# An antibody Fv against an LtfC/p132/Gp6 beta-sandwich protein

The surface this antibody covers combines the target's N-terminus, several loops, and two strands bearing charged and aromatic side chains. The target is an LtfC/p132/Gp6 beta-sandwich domain-containing protein, possibly just one domain of it. All structures and outcomes here are computed predictions, with nothing measured in a lab.

Target sequence: MIEPGRYDITIYQGGTFKLDLQYKDSSSNPVNMTGYVVTAKLFSRKGDTLLATFTNTFTAQSDGKFQLSLTPAQTSAITEQGQYDVLIQEPGGDRFFLLQGNAFLDIGLSSQ

Starting design: VH: EVQLQQSGAELVKAGASVKLSCPASGLSYSYSINHWVKQRPEQGLEWIGRIEMFFGETKFDPKFQGKATITADTSSNTAYLQLSSLTSEDTAVYYCARRDFHLSVYWGQGTTLTVSS VL: DIQMTQSSSSFSVSLGDRVTITCKATEDISSWLAWYQQKPGSAPRLLISGASTLQTGVPSRFSGSGSGKDYTLSITSLQTEDVATYYCQQHYKLPWTFGGGTKLEIK

Co-folded model of the target and the binder:
Amino acid sequence: MIEPGRYDITIYQGGTFKLDLQYKDSSSNPVNMTGYVVTAKLFSRKGDTLLATFTNTFTAQSDGKFQLSLTPAQTSAITEQGQYDVLIQEPGGDRFFLLQGNAFLDIGLSSQ
Amino acid sequence: EVQLQQSGAELVKAGASVKLSCPASGLSYSYSINHWVKQRPEQGLEWIGRIEMFFGETKFDPKFQGKATITADTSSNTAYLQLSSLTSEDTAVYYCARRDFHLSVYWGQGTTLTVSS
Amino acid sequence: DIQMTQSSSSFSVSLGDRVTITCKATEDISSWLAWYQQKPGSAPRLLISGASTLQTGVPSRFSGSGSGKDYTLSITSLQTEDVATYYCQQHYKLPWTFGGGTKLEIK
Repeated sequence: MIEPGRYDITIYQGGTFKLDLQYKDSSSNPVNMTGYVVTAKLFSRKGDTLLATFTNTFTAQSDGKFQLSLTPAQTSAITEQGQYDVLIQEPGGDRFFLLQGNAFLDIGLSSQ
Repeated sequence: EVQLQQSGAELVKAGASVKLSCPASGLSYSYSINHWVKQRPEQGLEWIGRIEMFFGETKFDPKFQGKATITADTSSNTAYLQLSSLTSEDTAVYYCARRDFHLSVYWGQGTTLTVSS
Repeated sequence: DIQMTQSSSSFSVSLGDRVTITCKATEDISSWLAWYQQKPGSAPRLLISGASTLQTGVPSRFSGSGSGKDYTLSITSLQTEDVATYYCQQHYKLPWTFGGGTKLEIK
């Protein structure tokens, strides 16, 4: 069965979150992402409440490399764990889910 | 293994409609995009349109607006092409092609449609 | 819409030849180009995607190159099973568009 990649993430509340990714084709060659739109969102475990929207930054776009991030302000506002996905849209408008997974929340030991 | 087993050949009267099917196995319906392609001997390959299996959204070549309808049945992992108001110009082989997020393309064997007067 | 032009509709070739088929787009397609082989009575077979990425199971005598608007399919040491019609296709934007095809025929 061909499906999106599965990768669980951990968000440390109050800290910066960054995830570096590379999109590859079936022959493991990097995909030129010129003209692509990347959308990544974090939802509650039930999938009914939007908790955050990741910021996408292309780090080497022609080489399929991009980074998803949340600021400390965004992670501070997250109070429950959930799930996320990464949706890519090609220049022609076709959309694929590239990645999905659980998003665990760690409040940290220094929160007093 | 990905397999697309298209429905069998059709002989249909001009003016009627026909619905062609493309059931798929070996990939999730939720993560693929089904394209339809027409081939007449003189014209080569013509893209008709596609449906995103997860979102249900369709796009068509303007030449096929009003002629073609593309639908999907998620329970059977099947895409459909309906052609209306058939004429002799619709006589062709119709292929389905399924794309995944790794940019692979899987082709069905084609369905021959013959439109009679 | 992006139009795709293949310069020759047919070639007469001999076994063992090196064959080059060219394809031109009306606008820059950023190497979003596929090459297909089709034999009579059969569906198109994807040979190359992304202008140069050889698909699994395709013999290494096939190669693709090009960028921008200009793309090339090469076949070294032509075999009998390579006699077919070859299409280029852009997959940069919808609608998908195909070249008119180039038929290889044995002399």

Numbering runs sequentially along each chain. Each variant is made from, and compared with, the working design, meaning the best so far.

## The light-chain rim and the heavy-chain loops

VL S30, in CDR-L1, has no lasting contact with the target. What does VL S30→T do?

The variant scores about level with the starting design, which stays in place. Threonine makes no lasting contact either, so its extra methyl probably has nothing to act on.

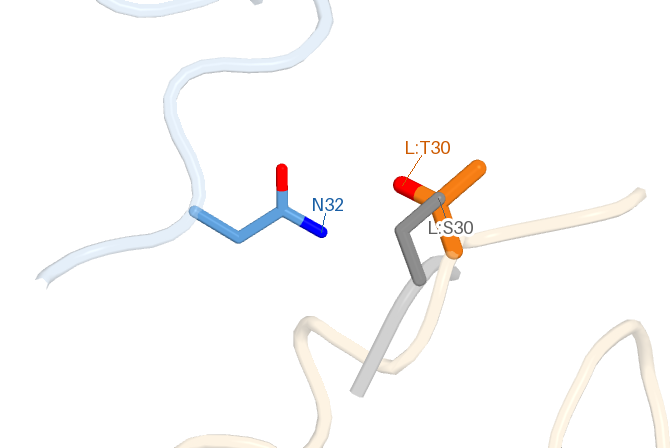
VL S30→T near target N32, with the old side chain gray, the new one orange and target residues blue. Throughout, dashed lines are the polar contacts of just the one model drawn; a bond that most other predictions lack is treated as absent in the text.

In CDR-H3, VH L103 rests on target V31 and VH Y106 on target I2, while VL K93 grazes target G92. How do VH L103→I, VH Y106→S and VL K93→E fare together?

The modelled interface deteriorates sharply. No reliable binding position emerges, so there are no new contacts to read. Branching near the backbone at VH 103, a lost ring or the charge reversal could each be responsible.

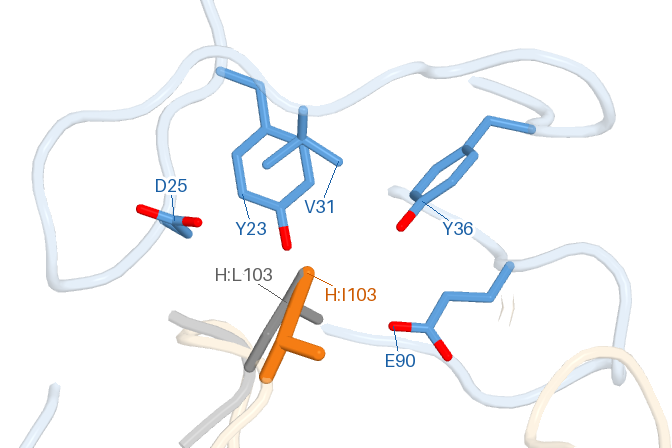
VH L103→I with target D25, V31, Y36 and E90.

VH S28 touches target M1, and VH I33 lies against target D94 and F96. VH F101 nestles among target E3, P4, F96 and L98, its backbone hydrogen-bonded to target Y23. What follows from VH S28→P, I33→K and F101→Y?

This variant scores far below the working design and cannot be placed with confidence. A charge and a hydroxyl may both be costly to bury around target F96, though proline could also distort CDR-H1.

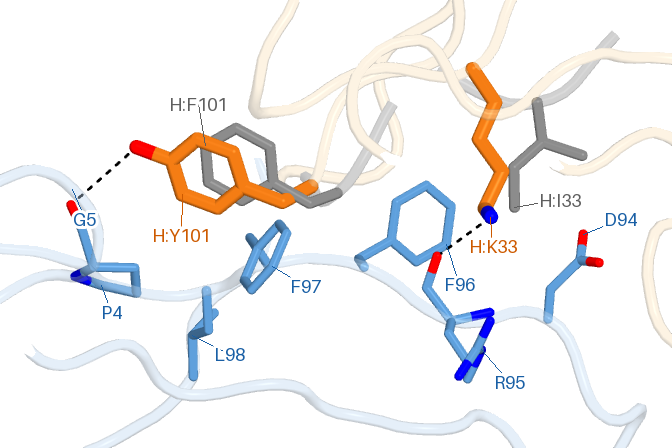
VH F101→Y and I33→K with target P4, D94, F96 and L98.

VH F54 contacts target F97, VL W32 contacts target Y36 and E90, and VL L54 brushes target S27. What happens with VH F54→H, VL W32→R and VL L54→P?

The modelled interface holds roughly steady, and the working design is kept. Histidine still meets target F97, and proline still brushes target S27. Arginine trades the tryptophan's packing for hydrogen bonds to the backbone of target N32 and T34, perhaps an even exchange.

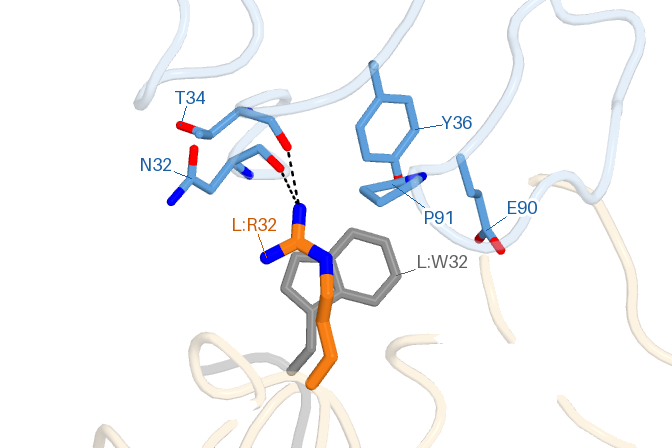
VL W32→R with target N32, T34, Y36 and E90.

VH L27 and D100 both lean on target I2, and VH R50 forms a salt bridge with target D94. What is the effect of VH L27→G, R50→Q and D100→F?

The variant falls far below the working design, and its placement is uncertain. Glycine removes a nonpolar side chain, glutamine removes a charge, and phenylalanine adds bulk. Their effects cannot be separated.

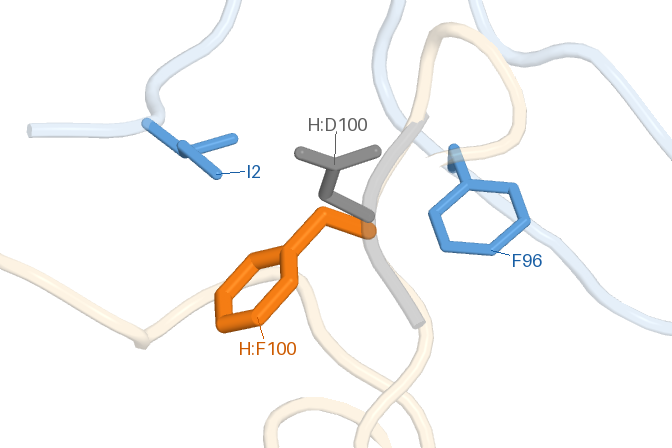
VH D100→F with target I2 and F96.

VH E57 pairs with target R95. VH R99 pairs with target E90 and D94 and lies against target F96, which VH F101 also contacts. Where do VH E57→R, R99→I and F101→K lead?

They bring a steep deterioration, with no dependable model of the complex. Plausibly, the variant sets like charges together, deprives the target's acids of a partner and puts lysine in a largely nonpolar pocket.

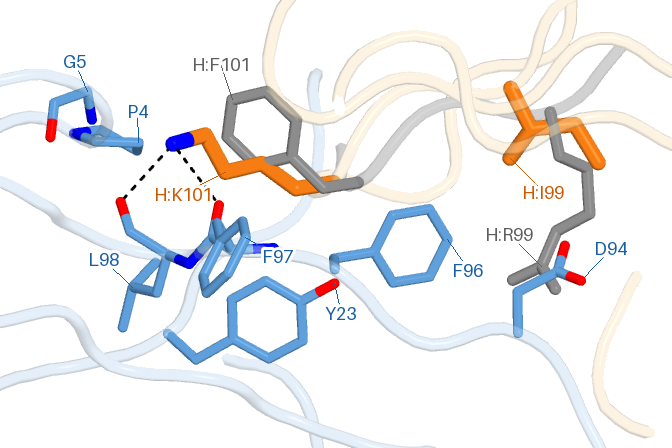
VH F101→K and R99→I with target P4, D94, F96 and L98.

VH G26 skims target M1 and I2, VH H35 skims target D94, and VH L103 rests on target V31. How does the interface respond to VH G26→L, H35→P and L103→V?

It deteriorates in the model. The new leucine and proline hold no contacts, valine meets target D25 instead of V31, and VH D100 leaves target I2. Like isoleucine earlier, valine branches close to the backbone and may fit poorly here, but neither was tested alone.

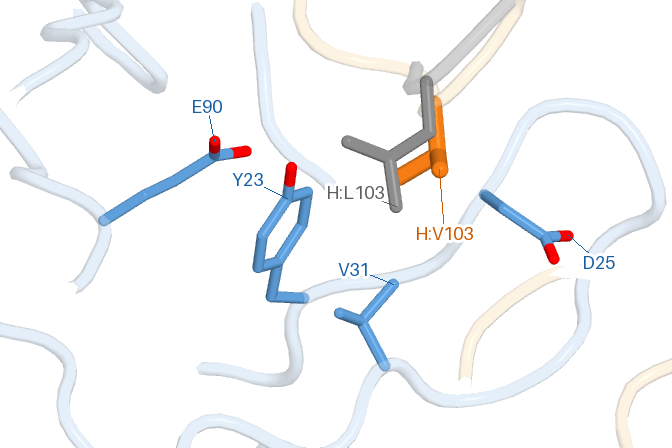
VH L103→V with target D25, V31 and E90.

## The target's S26 loop and F97 face

VH H102 lies against target D25 and S26, sharing a backbone-to-backbone hydrogen bond with the serine. What does VH H102→L do alone?

The modelled interface improves, and this becomes the working design. Leucine keeps both the backbone bond and the packing with target S26. No contact is gained, so the cause is unclear, though leucine may be easier to shield from water than a polar ring.

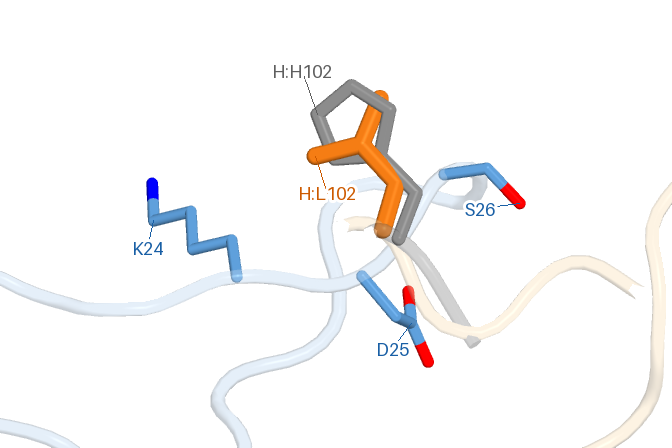
VH H102→L with target K24, D25 and S26.

VH Y31 spreads over target E3, P4 and F97 and hydrogen-bonds to target Q100. What comes of VH Y31→S?

It scores above the working design and is carried forward. Serine retains contact with target P4 and F97 and hydrogen-bonds to the F97 backbone, while VH S28 shifts from target M1 to E3. The small side chain probably lets CDR-H1 settle close to the strand.

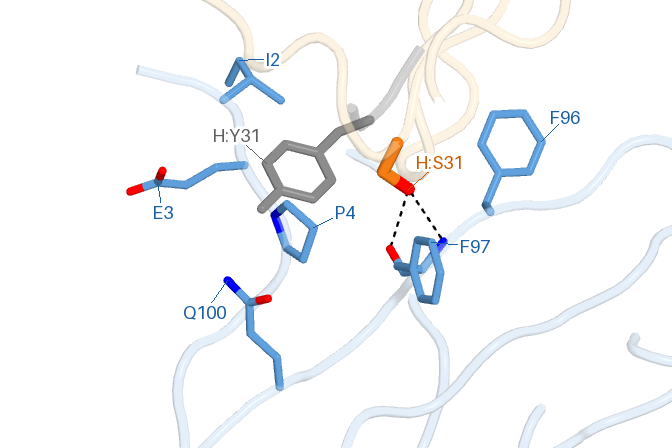
VH Y31→S with target E3, P4, F97 and Q100.

VH E57 bridges to target R95, VH S104 hydrogen-bonds to target S26, and VL T53 lightly touches target D25 and N29. How do VH E57→G, VH S104→N and VL T53→S compare?

The result is far below the working design. Asparagine keeps the bond to target S26, and the new serine bonds to target D25 and N29. However, glycine loses the salt bridge and VH F101 loses contact with target I2. The missing acid is a likely contributor, consistent with the earlier variant carrying VH E57→R.

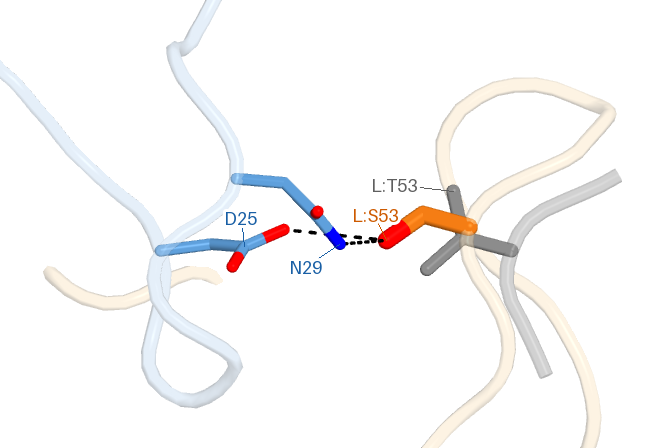
VL T53→S with target D25 and N29.

VH F55 covers target L87, R95 and F97, while VH L102 and S104 hold target S26. What do VH F55→Y, L102→Y and S104→D produce?

The modelled interface deteriorates greatly. VH Y55 no longer reaches target L87, and VH L103 loses a contact with target D25, although VH Y102 touches target I2, D25 and S26. Aspartate keeps the bond to target S26 but may bring negative charge too near target D25.

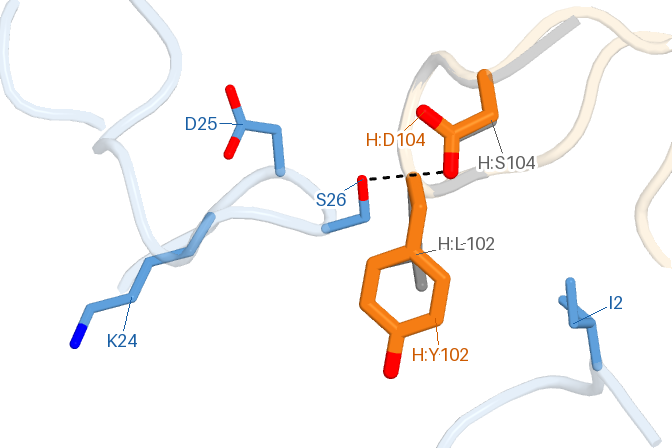
VH L102→Y and S104→D with target I2, D25 and S26.

## Around target E90, D94 and R95

VH L103 now contacts target D25 and V31. In CDR-L3, VL L94 grazes target D94, and VL W96 has no lasting contact. What happens with VH L103→R, VL L94→F and VL W96→R?

The modelled interface improves, and all three substitutions enter the working design. VH R103 keeps the leucine's contacts while adding a hydrogen bond to target Y36 and a salt bridge to target E90. VL R96 pairs with target D94 and bonds to the backbone of target G92, while VL F94 only skims that turn. Positive charge probably suits this acidic patch, though no single substitution can be credited.

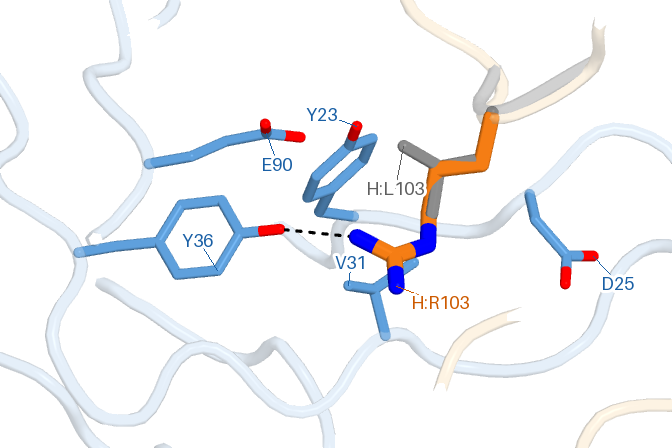
VH L103→R with target D25, V31, Y36 and E90.

VH S31 contacts target P4 and bonds to the F97 backbone. VH E52 sits near target D94 and holds target R95 by both side chain and backbone, while VH F55 covers target L87, R95 and F97. What is the outcome of VH S31→F, E52→W and F55→I?

The variant scores far below the working design. Phenylalanine touches target F97 and Q100 without the backbone bond, tryptophan lies against target L87 and R95 without the salt bridge, and isoleucine loses contact. New packing apparently cannot make up for these losses.

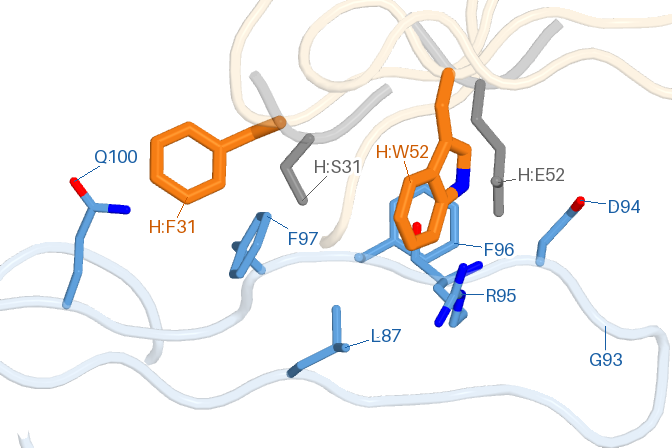
VH E52→W and S31→F with target L87, R95, F97 and Q100.

VH S28 touches target E3 and shares a backbone hydrogen bond with target I2. VL Y92 rests on target P91, and VL F94 skims target G92 to D94. How do VH S28→D, VL Y92→N and VL F94→I fare?

The modelled interface deteriorates. Aspartate keeps the backbone bond but brings like charge beside target E3, and both new VL residues merely brush target G92. VH R99 loses its bridge to target D94 and VL R96 its bond to target G92, suggesting a loosened hold on the turn.

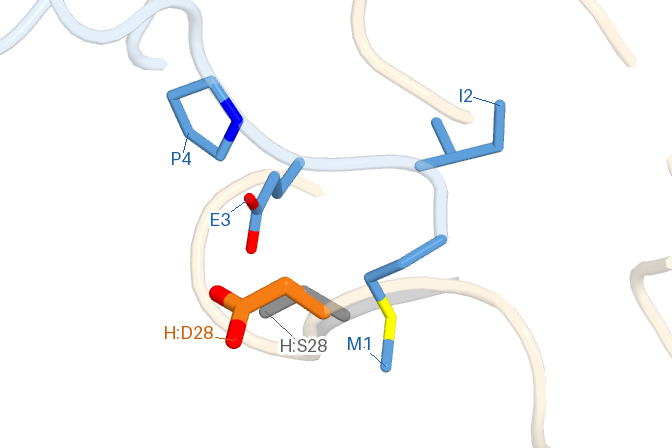
VH S28→D with target M1, I2, E3 and P4.

## The target's N-terminus and its neighbours

VH S31 meets target P4 and F97, VH S32 grazes target F96, and VH F54 lies on target F97. What results from VH S31→F, S32→I and F54→V?

A large deterioration follows. VH F31 touches target E3 and P4 but not F97, and neither isoleucine nor valine holds a contact. VH S28, R99 and D100 also lose packing, as though added bulk in CDR-H1 displaces the target.

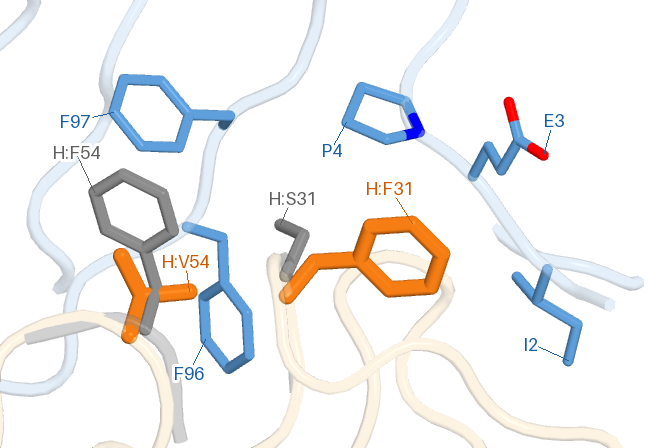
VH S31→F and F54→V with target E3, P4 and F97.

VH S31 bonds to the target F97 backbone, VH I33 contacts target D94 and F96, and VH L102 lies against target D25 and S26. What about VH S31→K, I33→Q and L102→S?

Together they score far below the working design. Glutamine keeps its predecessor's contacts and bonds to the target R95 backbone, and serine still holds target S26. Lysine retains only target P4, and VH G26, L27 and D100 all release target I2. Again, a long residue at VH 31 may be in the way.

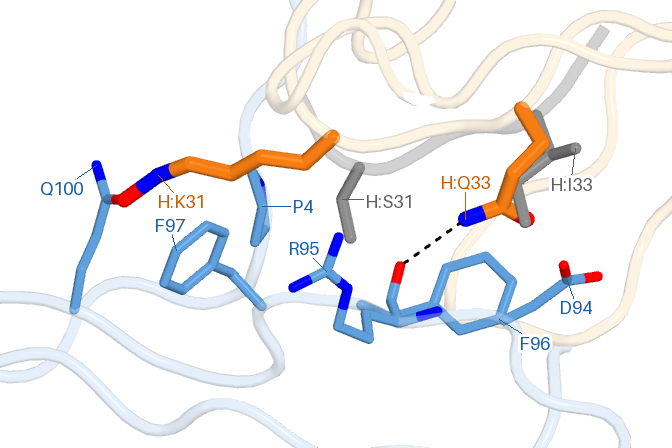
VH S31→K and I33→Q with target P4, D94, R95, F96 and F97.

VH D100 sits against target I2. What does VH D100→Q do by itself?

The modelled interface deteriorates. Glutamine only brushes target I2, and VH G26, L27 and S28 lose their hold on that residue, despite new packing by VH F101 and R103. The short aspartate may help shape the site that receives the target's N-terminus.

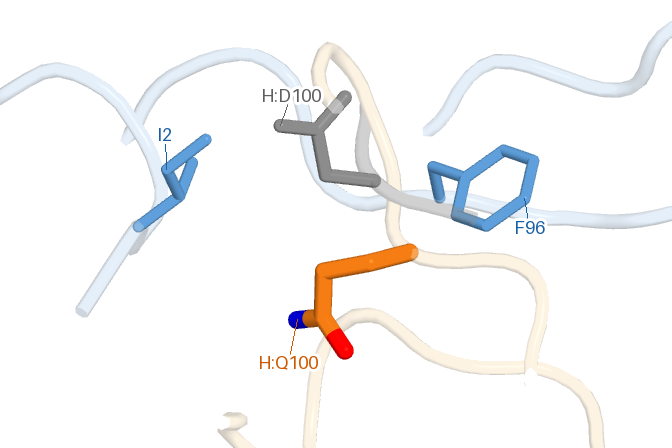
VH D100→Q with target I2 and F96.

VH S31 engages target P4 and F97, VH L102 engages target D25 and S26, and VL T56 hydrogen-bonds to target S27. How do VH S31→K, VH L102→G and VL T56→E perform?

The variant ends up far below the working design. Lysine just grazes target F96 and F97, glycine keeps backbone bonding to target S26 without packing, and glutamate loses the bond to target S27. The backbone bonds to target I2 vanish too, which may again reflect crowding at VH 31.

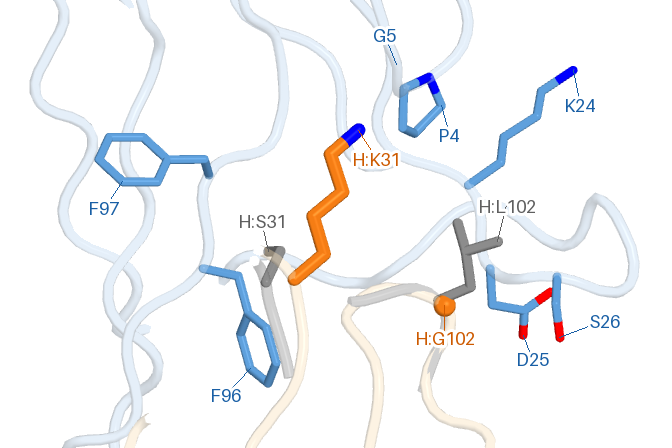
VH S31→K and L102→G with target P4, S26, F96 and F97.

## What this target wants from a binder

The best design carries VH Y31→S, H102→L and L103→R with VL L94→F and W96→R. It scores far above the start, and its interface is predicted with confidence.

Final design: VH: EVQLQQSGAELVKAGASVKLSCPASGLSYSSSINHWVKQRPEQGLEWIGRIEMFFGETKFDPKFQGKATITADTSSNTAYLQLSSLTSEDTAVYYCARRDFLRSVYWGQGTTLTVSS VL: DIQMTQSSSSFSVSLGDRVTITCKATEDISSWLAWYQQKPGSAPRLLISGASTLQTGVPSRFSGSGSGKDYTLSITSLQTEDVATYYCQQHYKFPRTFGGGTKLEIK

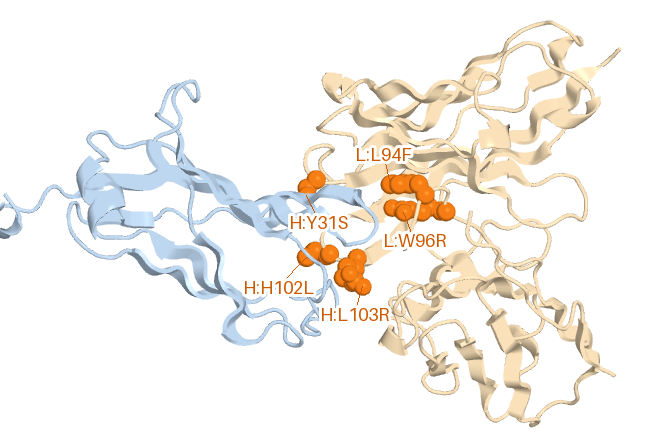
The final complex, with the target pale blue, the binder pale orange and side chains that differ from the start as orange spheres.

The predictions favor matching the target's charges: arginines at VH 50, 99 and 103 and VL 96 for target E90 and D94, and glutamates at VH 52 and 57 for target R95. They favor nonpolar cover for the patch around target F96 and F97, supplied by VH I33, F55 and F101, with a ring at VH 54.

The clearest preferences come from single substitutions: serine over tyrosine at VH 31, leucine over histidine at VH 102, and aspartate over glutamine at VH 100. The favored design also keeps backbone hydrogen bonds from VH G26 and S28 to target I2, and from VH L102 to target S26.

The predictions argue against bulk at VH 31. More tentatively, since these changes came in groups, they suggest avoiding polar groups at VH 101, valine or isoleucine at VH 103, removal of the acids facing target R95, and new acids near target E3 or D25.